The surface this binder covered, on a class I SAM-dependent methyltransferase from Limosilactobacillus fermentum, was made of alanine-rich helices and nearby loops, with a few charged and aromatic side chains among them. The binder was a helical minibinder of 67 residues.

Target sequence: MQSTKYKLIDRVVGETRLAATDQVLDLGCGHGAVMLAVAKHLEAPGKVTGVDIWKKVDQAGNSQAATQAVIEAAGVSQVAQLQTADMTALPFNDNQFDAVFASLSLHNVKPKQARRQALTEALRVLKPGGRLVIIDIEHSGEYRRALATLGAQEIEVINAGLDGVYGVMVTRVLTASK

Starting binder: QDEKLSEDLREELRELFEIAKNYGNPKIFYDGYKVMLKNNGKNAEEFKKFFEELFPEFLSFLKLSSQ

Co-folded model of the target and the binder:
């Protein structure tokens, strides 16, 4: 049940065709599932940076430590790093990343205008031709419309099927390029 | 409120275990679990109950991963 979601992440990351030296950003990285999937494709100086605000009521601060332990246990510290950041105001330069991922994170950003700001920031930090990959259970139509107005190209939304979530919520994969 | 905190923690532990299984690396779960338990002392009993739930599956996972 739960493993299908993580197999989807592995497949989506593989289909992105990352180069070994790519700079990759994971928005709302949580427990690091996307970071681990991405790290499998990277070699230094390639790097995946995971950002989160680490704010769940019972997990402030310790979620970052748990995720750091995951990265270390997986042996990917050479190509994976964590940073506390709000995805609506990213502390990165324009055109810094070859790819940006957001998996099951953007729907938690509220209100709708804040989600648009996160998309603005994602496109800002992407290099020209870079790929944005959003995996989420809702709002894919909203994301598609917002990204179109922001000038993203090759916007595609694919249903990933019914997994893990009562069968009434469909996980969708949105891909776009800057 | 307390029920929501307990379910949130169980969901996170389940996700951690699924990541470890996907990678065939039980150390991912064990090290992450230890950090979560250490820093969530008021929910320690809920952590123990969840670990006991997983223990047969976890033991099986350890055997497969040691090959």
């Amino acid at each position: 049940m739960q493993s299908t979601k993580y197999k989807l992440i592995d497949r989506v990351v593989g289909e992105t065709r990352l180069a070994a030296t790519d700079q990759v950003l994971d928005l709302g990285c949580g427990h690091g599932a996307v970071m681990l999937a991405v790290a499998k494709h990277l070699e230094a100086p390639g790097k995946v940076t995971g950002v989160d605000i680490w704010k769940k009521v019972d997990q402030a601060g310790n979620s970052q430590a748990a995720t750091q332990a995951v990265i270390e246990a997986a042996g990917v510290s050479q190509v994976a790093q964590l940073q506390t950041a709000d995805m609506t105001a990213l502390p990165f330069n324009d055109n810094q990343f070859d790819a940006v991922f957001a998996s099951l994170s953007l729907h938690n950003v509220k209100p709708k205008q804040a989600r648009r700001q996160a998309l603005t920031e994602a496109l800002r930090v992407l290099k020209p031709g870079g790929r944005l990959v959003i995996i989420d259970i809702e709002h894919s139509g909203e994301y598609r419309r917002a990204l179109a107005t922001l000038g993203a190209q090759e916007i595609e939304v694919i249903n990933a099927g019914l997994d893990g979530v009562y069968g009434v919520m469909v996980t969708r994969v949105l891909t776009a390029s800057k | 409120q307390d029920e929501k905190l307990s379910e949130d923690l169980r969901e996170e532990l389940r996700e951690l275990f699924e990541i470890a299984k996907n990678y065939g690396n039980p150390k991912i779960f064990y090290d992450g679990y230890k950090v979560m338990l250490k820093n969530n002392g008021k929910n320690a009993e809920e952590f123990k109950k969840f670990f006991e739930e997983l223990f047969p599956e976890f033991l099986s996972f350890l055997k497969l991963s040691s090959q």

Every structure and outcome here was computed, and none was measured in an assay. The binder's first helix lay against target Y6, H31 and L36, and its second against the stretch from target A65 to A74. Each mutant was built on and compared with the best design so far, called the template. Swapped residues always belong to the binder, and the residues they touch to the target.

The first mutant combined N22H, N39E and F61Y. N22 had rested on target Y6 and hydrogen-bonded to D10, N39 had touched N62, and F61 had no steady contact. With these swaps applied, predicted binding went up. H22 kept both partners and added target K7, while E39 hydrogen-bonded to S63 and Y61 stayed off the target. Binder E18 lost touch with target Q2. A histidine ring offers more surface while still hydrogen-bonding, which may have helped, though no swap was tested alone. This mutant became the template.

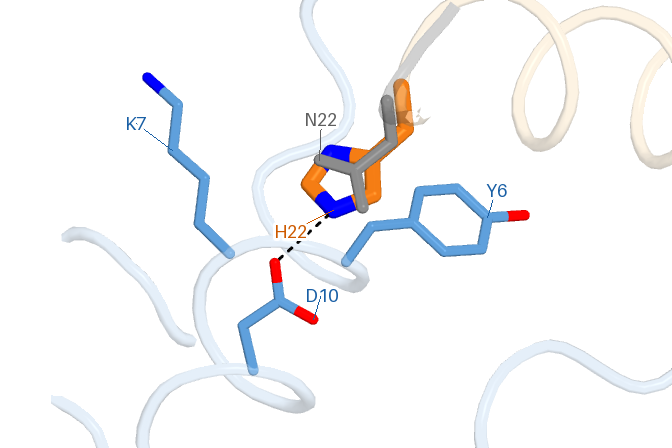
N22H beside target Y6, K7 and D10, with the old side chain gray, the new one orange and target residues blue. These views use one predicted model apiece and draw its polar contacts as dashes; some don't hold up in repeat predictions, and the text doesn't count them.

Next came E12M and G32Y. E12 had hydrogen-bonded to target H31 and touched G61, while G32 only grazed A69. Under these swaps, expected affinity fell sharply. M12 lay against H31 and A60 without the hydrogen bond, and Y32 reached H31, A66 and V70. The lost polar bond, or a large ring where glycine had allowed a close approach, may have outweighed the added contacts.

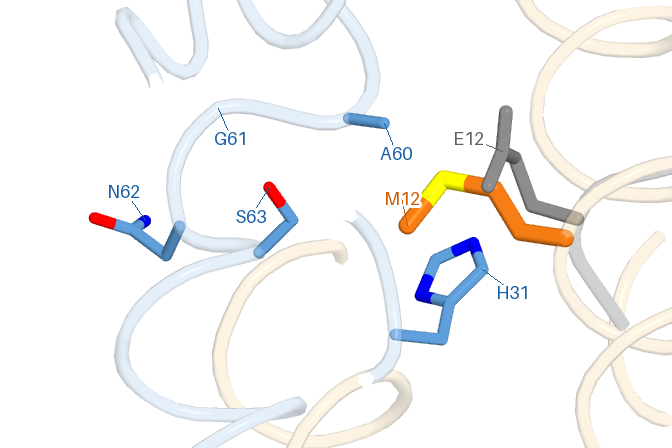
E12M with target H31 and A60 to S63.

E15L, H22R and Y23F went in together. E15 had formed a salt bridge with target K5 and leaned on H31, and H22 had engaged Y6, K7 and D10. Y23 had lain on L36 and K40, hydrogen-bonding to the A37 backbone. Modelled binding afterwards was greatly reduced, and the binder could not be placed reliably. Leucine cannot pair with lysine and phenylalanine has no hydroxyl, so two polar links were necessarily gone.

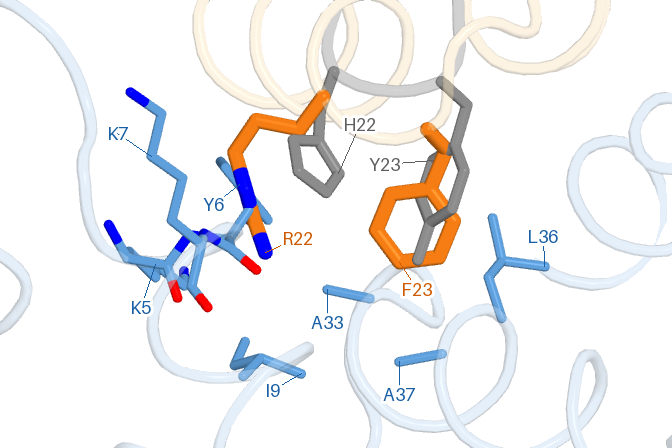
Y23F and H22R overlaid on the template's pose, near target Y6, K7, L36 and A37.

D8A and P56R changed a residue that brushed target A60 and a third-helix residue with no steady contact. With this pair in place, computed binding rose. A8 still only brushed A60, and R56 found no partner, so the contacts did not explain the gain. Both new residues suit helices better than the old ones, which might have steadied the binder. Both were carried forward.

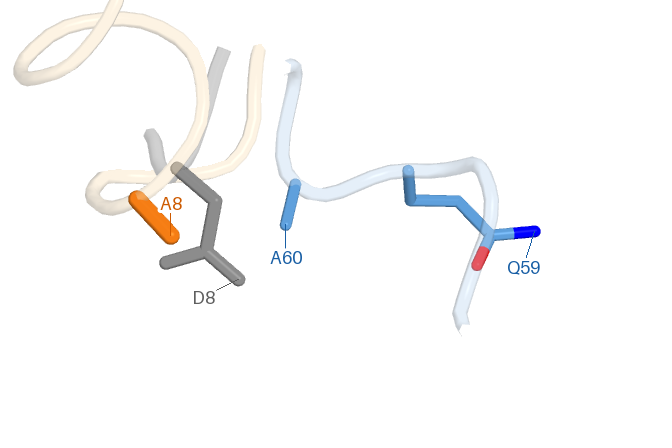
D8A near target Q59 and A60.

Another mutant carried E15F, E18F and N25E. E15 had paired with target K5, E18 had touched Q2 and Y6, and the loop residue N25 had hydrogen-bonded to the A73 backbone. Predicted affinity dropped steeply, leaving no trustworthy pose. The salt bridge was again impossible, and glutamate, unlike asparagine, cannot donate a side-chain hydrogen bond. Either loss could have mattered.

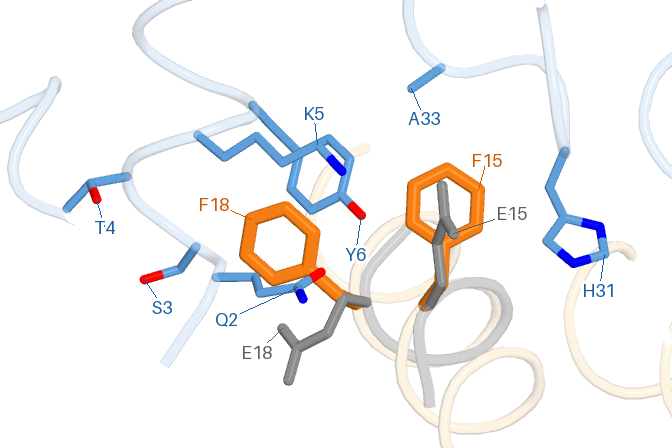
E15F and E18F overlaid on the template's pose, with target Q2, K5, Y6 and H31.

Y23F returned with G32A and V35A. Y23 had spanned target L36, A37 and K40, G32 had skimmed A66 and A69, and V35 had covered A65 and A66. Computed binding after these swaps was about unchanged, so the template stayed. F23 lay on L36 and A37, A32 on A66, and A35 on A65, while binder L16 gained target H31. The tyrosine hydroxyl thus seemed dispensable here, although the other swaps may have masked a cost.

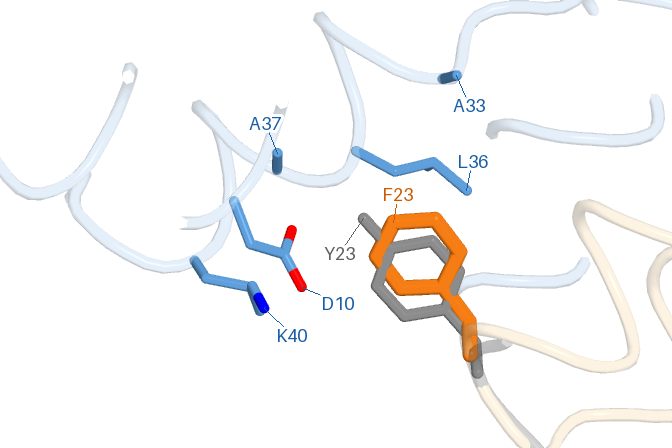
Y23F among target A33, L36, A37 and K40.

I19V, H22I and Y23M altered the end of the first helix. I19 had sat among target Y6, H31 and A33, H22 had bonded to D10, and Y23 had covered L36 and K40. When these were applied, predicted binding went far down. V19 no longer reached H31, I22 touched S3 and Y6 but lost D10 and K7, and M23 kept only L36. Looser packing and missing hydrogen bonds probably shared the blame.

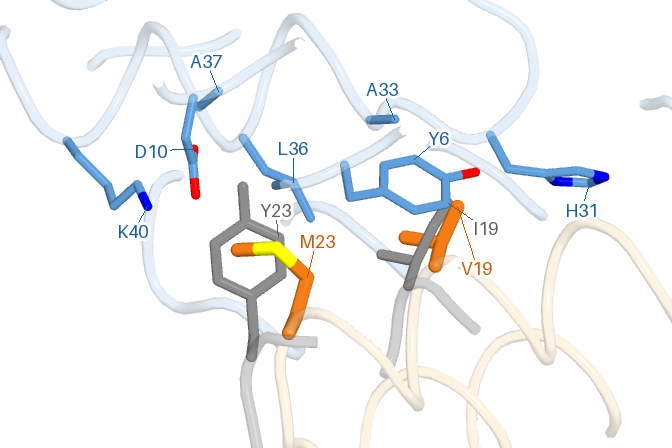
I19V and Y23M with target Y6, H31, A33, L36 and K40.

A8I, E18L and V35L followed. A8 had been just within reach of target A60, E18 had touched Q2 and Y6, and V35 had rested on A65 and A66. Expected affinity decreased greatly. I8 grazed K56 instead, and both leucines kept their predecessors' partners. Binder L16 gained target H31 while binder D31 lost A73. These modest shifts did not explain so large a fall.

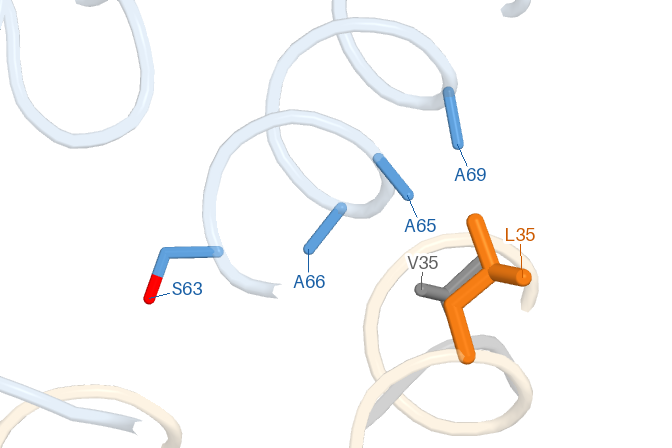
V35L beside target S63, A65, A66 and A69.

E11A and F17S, at positions with no steady target contact, were joined by G32A, where glycine had skimmed target A66 and A69. Modelled binding after the three was improved. A32 now also brushed V70, while A11 and S17 remained off the target. Binder L16 gained target H31, and binder D31 lost A73. Alanine may have firmed up the helix while fitting a narrow gap, but it had also appeared in a neutral mutant and could not take sole credit. All three entered the template.

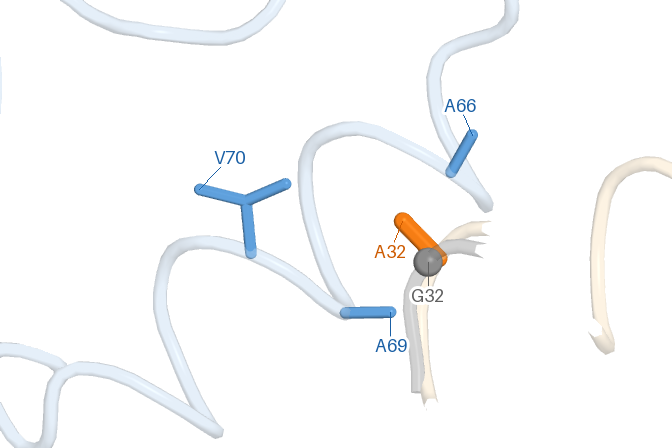
G32A facing target A66, A69 and V70.

E15D, V35E and E39I replaced residues that had touched target K5 and H31, A65 and A66, and S63, respectively. With them applied, predicted binding stayed roughly flat, and they were not kept. D15 preserved the K5 salt bridge and hydrogen-bonded to Y6 and H31, although binder E12 lost its own bond to H31. E35 kept both alanines, and I39 traded S63 for packing on A60, G61 and N62. The charge at position 15 seemed to matter more than side-chain length.

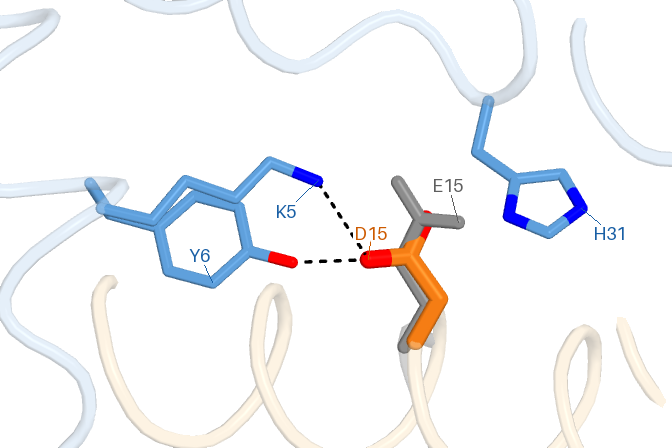
E15D with target K5, Y6 and H31.

Then came I28V, A32S and N40P. I28 had nestled against target V70, A73 and A74, A32 had lightly met A66, A69 and V70, and N40 had grazed A60. Computed affinity fell a long way, and no dependable pose emerged. A shorter side chain and a new hydroxyl may both have suited this nonpolar patch poorly, and proline could have distorted the binder's loop.

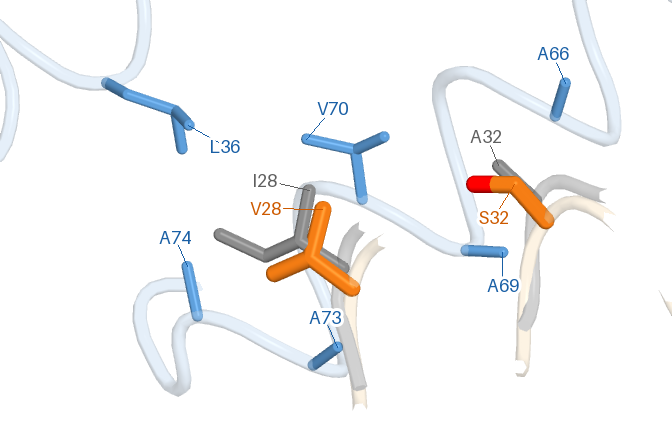
I28V and A32S opposite target A66, A69, V70, A73 and A74.

E15Y, L16V and Y23D changed two neighbors of target H31, one also paired with K5, and the ring lying on L36 and K40. Predicted binding afterwards was much weaker, with the binder's placement uncertain. Besides losing the salt bridge, this mutant put a short acid where a ring had covered leucine, probably a poor match.

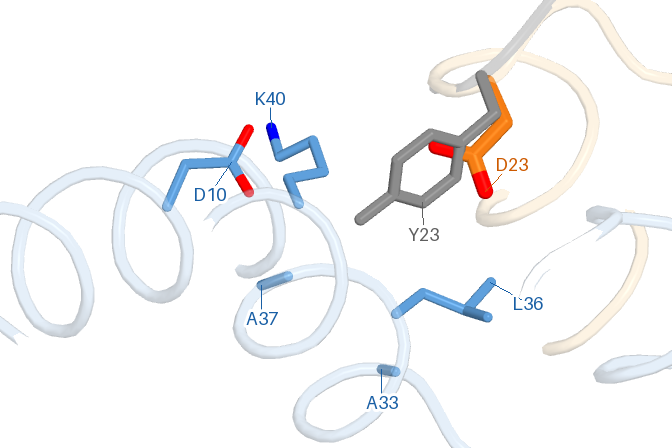
Y23D overlaid on the template's pose, near target L36, A37 and K40.

Y23H, K27Q and E39L were tried together. Y23 had engaged target L36, A37 and K40, K27 had leaned on A73, and E39 had bonded to S63. Once they were applied, modelled binding plunged and no convincing pose remained. Since isoleucine had been tolerated at position 39, suspicion fell more on the smaller, more polar ring at 23, though K27Q could also have contributed.

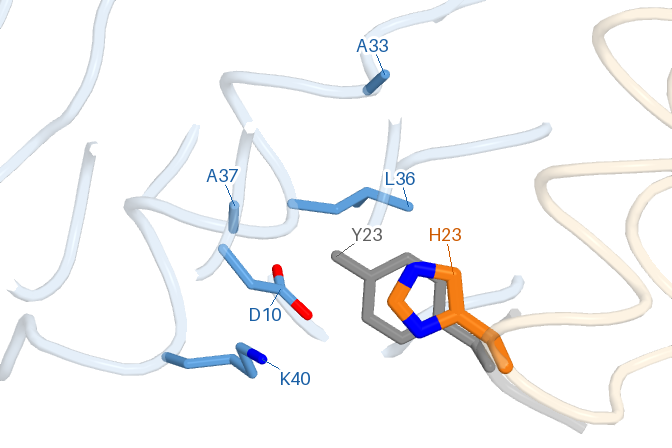
Y23H overlaid on the template's pose, with target A33, L36, A37 and K40.

E15I and A32M replaced the partner of target K5 and the small residue facing A66, A69 and V70. Expected affinity decreased sharply, and the complex could not be modelled with confidence. The pair repeated two features of earlier losses, an uncharged residue at 15 and bulk at 32, without separating them.

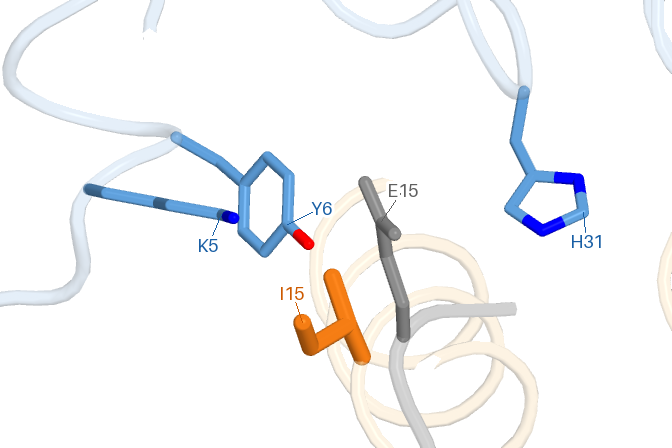
E15I overlaid on the template's pose, beside target K5, Y6 and H31.

E12Y, I19V and V35Y came next. E12 had met target H31 and G61, I19 had touched Y6, H31 and A33, and V35 had lain on A65 and A66. Computed binding after these swaps was far lower, again without a reliable pose. Two tyrosines may have crowded the interface, while valine may have underfilled position 19.

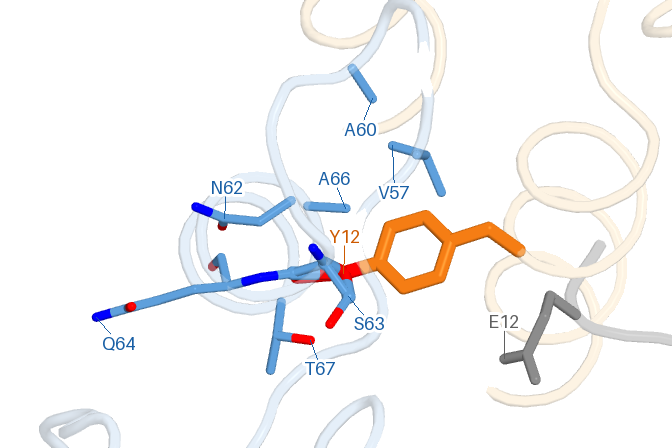
E12Y near target A60, N62, S63 and A66.

L9K and L16W changed leucines that had rested on target A60 and H31, respectively. With both applied, predicted binding went down. K9 lost steady contact, whereas W16 kept H31 and added A66, T67 and V70. Binder E15 and D31 gained contacts, but binder E12 lost its bond to H31, I19 left A33, and I28 left A73. The large ring may have displaced its neighbors, or the loss of L9 may have been the cost.

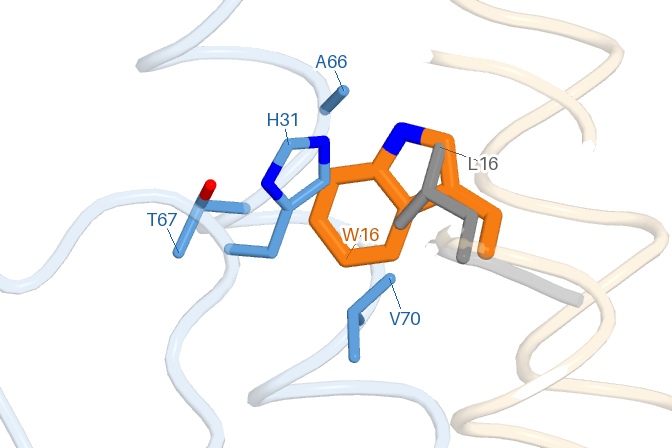
L16W among target H31, A66, T67 and V70.

A8S, L16F and V35A replaced residues that had grazed target A60, touched H31, and covered A65 and A66, respectively. Expected affinity stayed about the same, and the template was retained. S8 brushed D58, F16 reached H31, A66 and V70, and A35 kept both alanines. Binder E15 gained a hydrogen bond to target Y6, and binder D31 regained A73. Phenylalanine apparently fitted, but the extra contacts brought no net benefit.

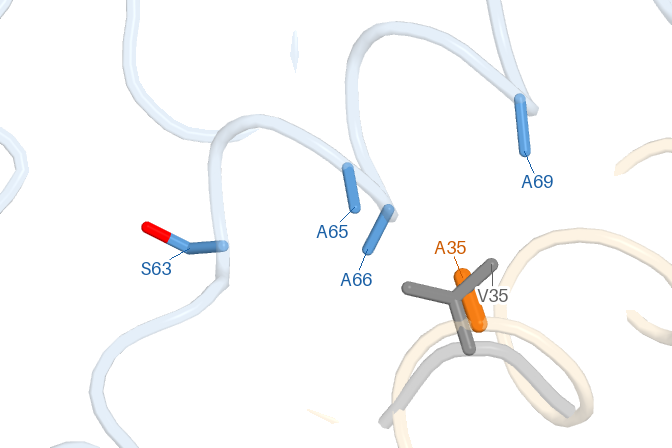
V35A beside target S63, A65, A66 and A69.

The best design overall was the template carrying D8A, E11A, F17S, N22H, G32A, N39E, P56R and F61Y. Its modelled interface was confident, and its predicted binding was far better than the starting binder's.

Final binder: QDEKLSEALRAELRELSEIAKHYGNPKIFYDAYKVMLKENGKNAEEFKKFFEELFREFLSYLKLSSQ

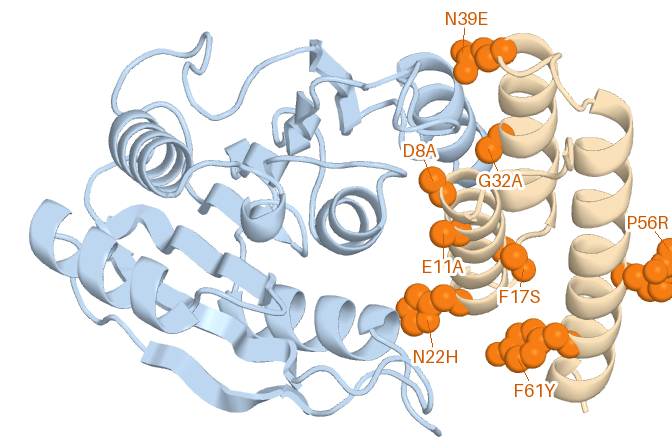
The whole final complex, with the target pale blue, the binder pale orange and side chains that differ from the start as orange spheres.

Although swaps always came in groups, the predictions favored a consistent pattern. On the binder's first helix, they favored an acid at 15 for target K5, glutamate at 12 beside H31, and leucine or phenylalanine at 16. They also favored isoleucine at 19 among target Y6, H31 and A33, histidine at 22 for Y6, K7 and D10, and tyrosine or phenylalanine at 23 over L36. Against the target's alanine-rich helix, the preferred designs kept N25 and I28 and had a very small residue at 32, alanine in the best. Positions 35 and 39 were more forgiving, accepting alanine or glutamate at 35 and isoleucine at 39 without a net predicted loss.

The swaps to avoid, judging by the mutants predicted to bind worse, were those that removed the acid at 12 or 15, shortened 19 or 28, replaced the six-membered ring at 23, or put bulky side chains at 32 or 35.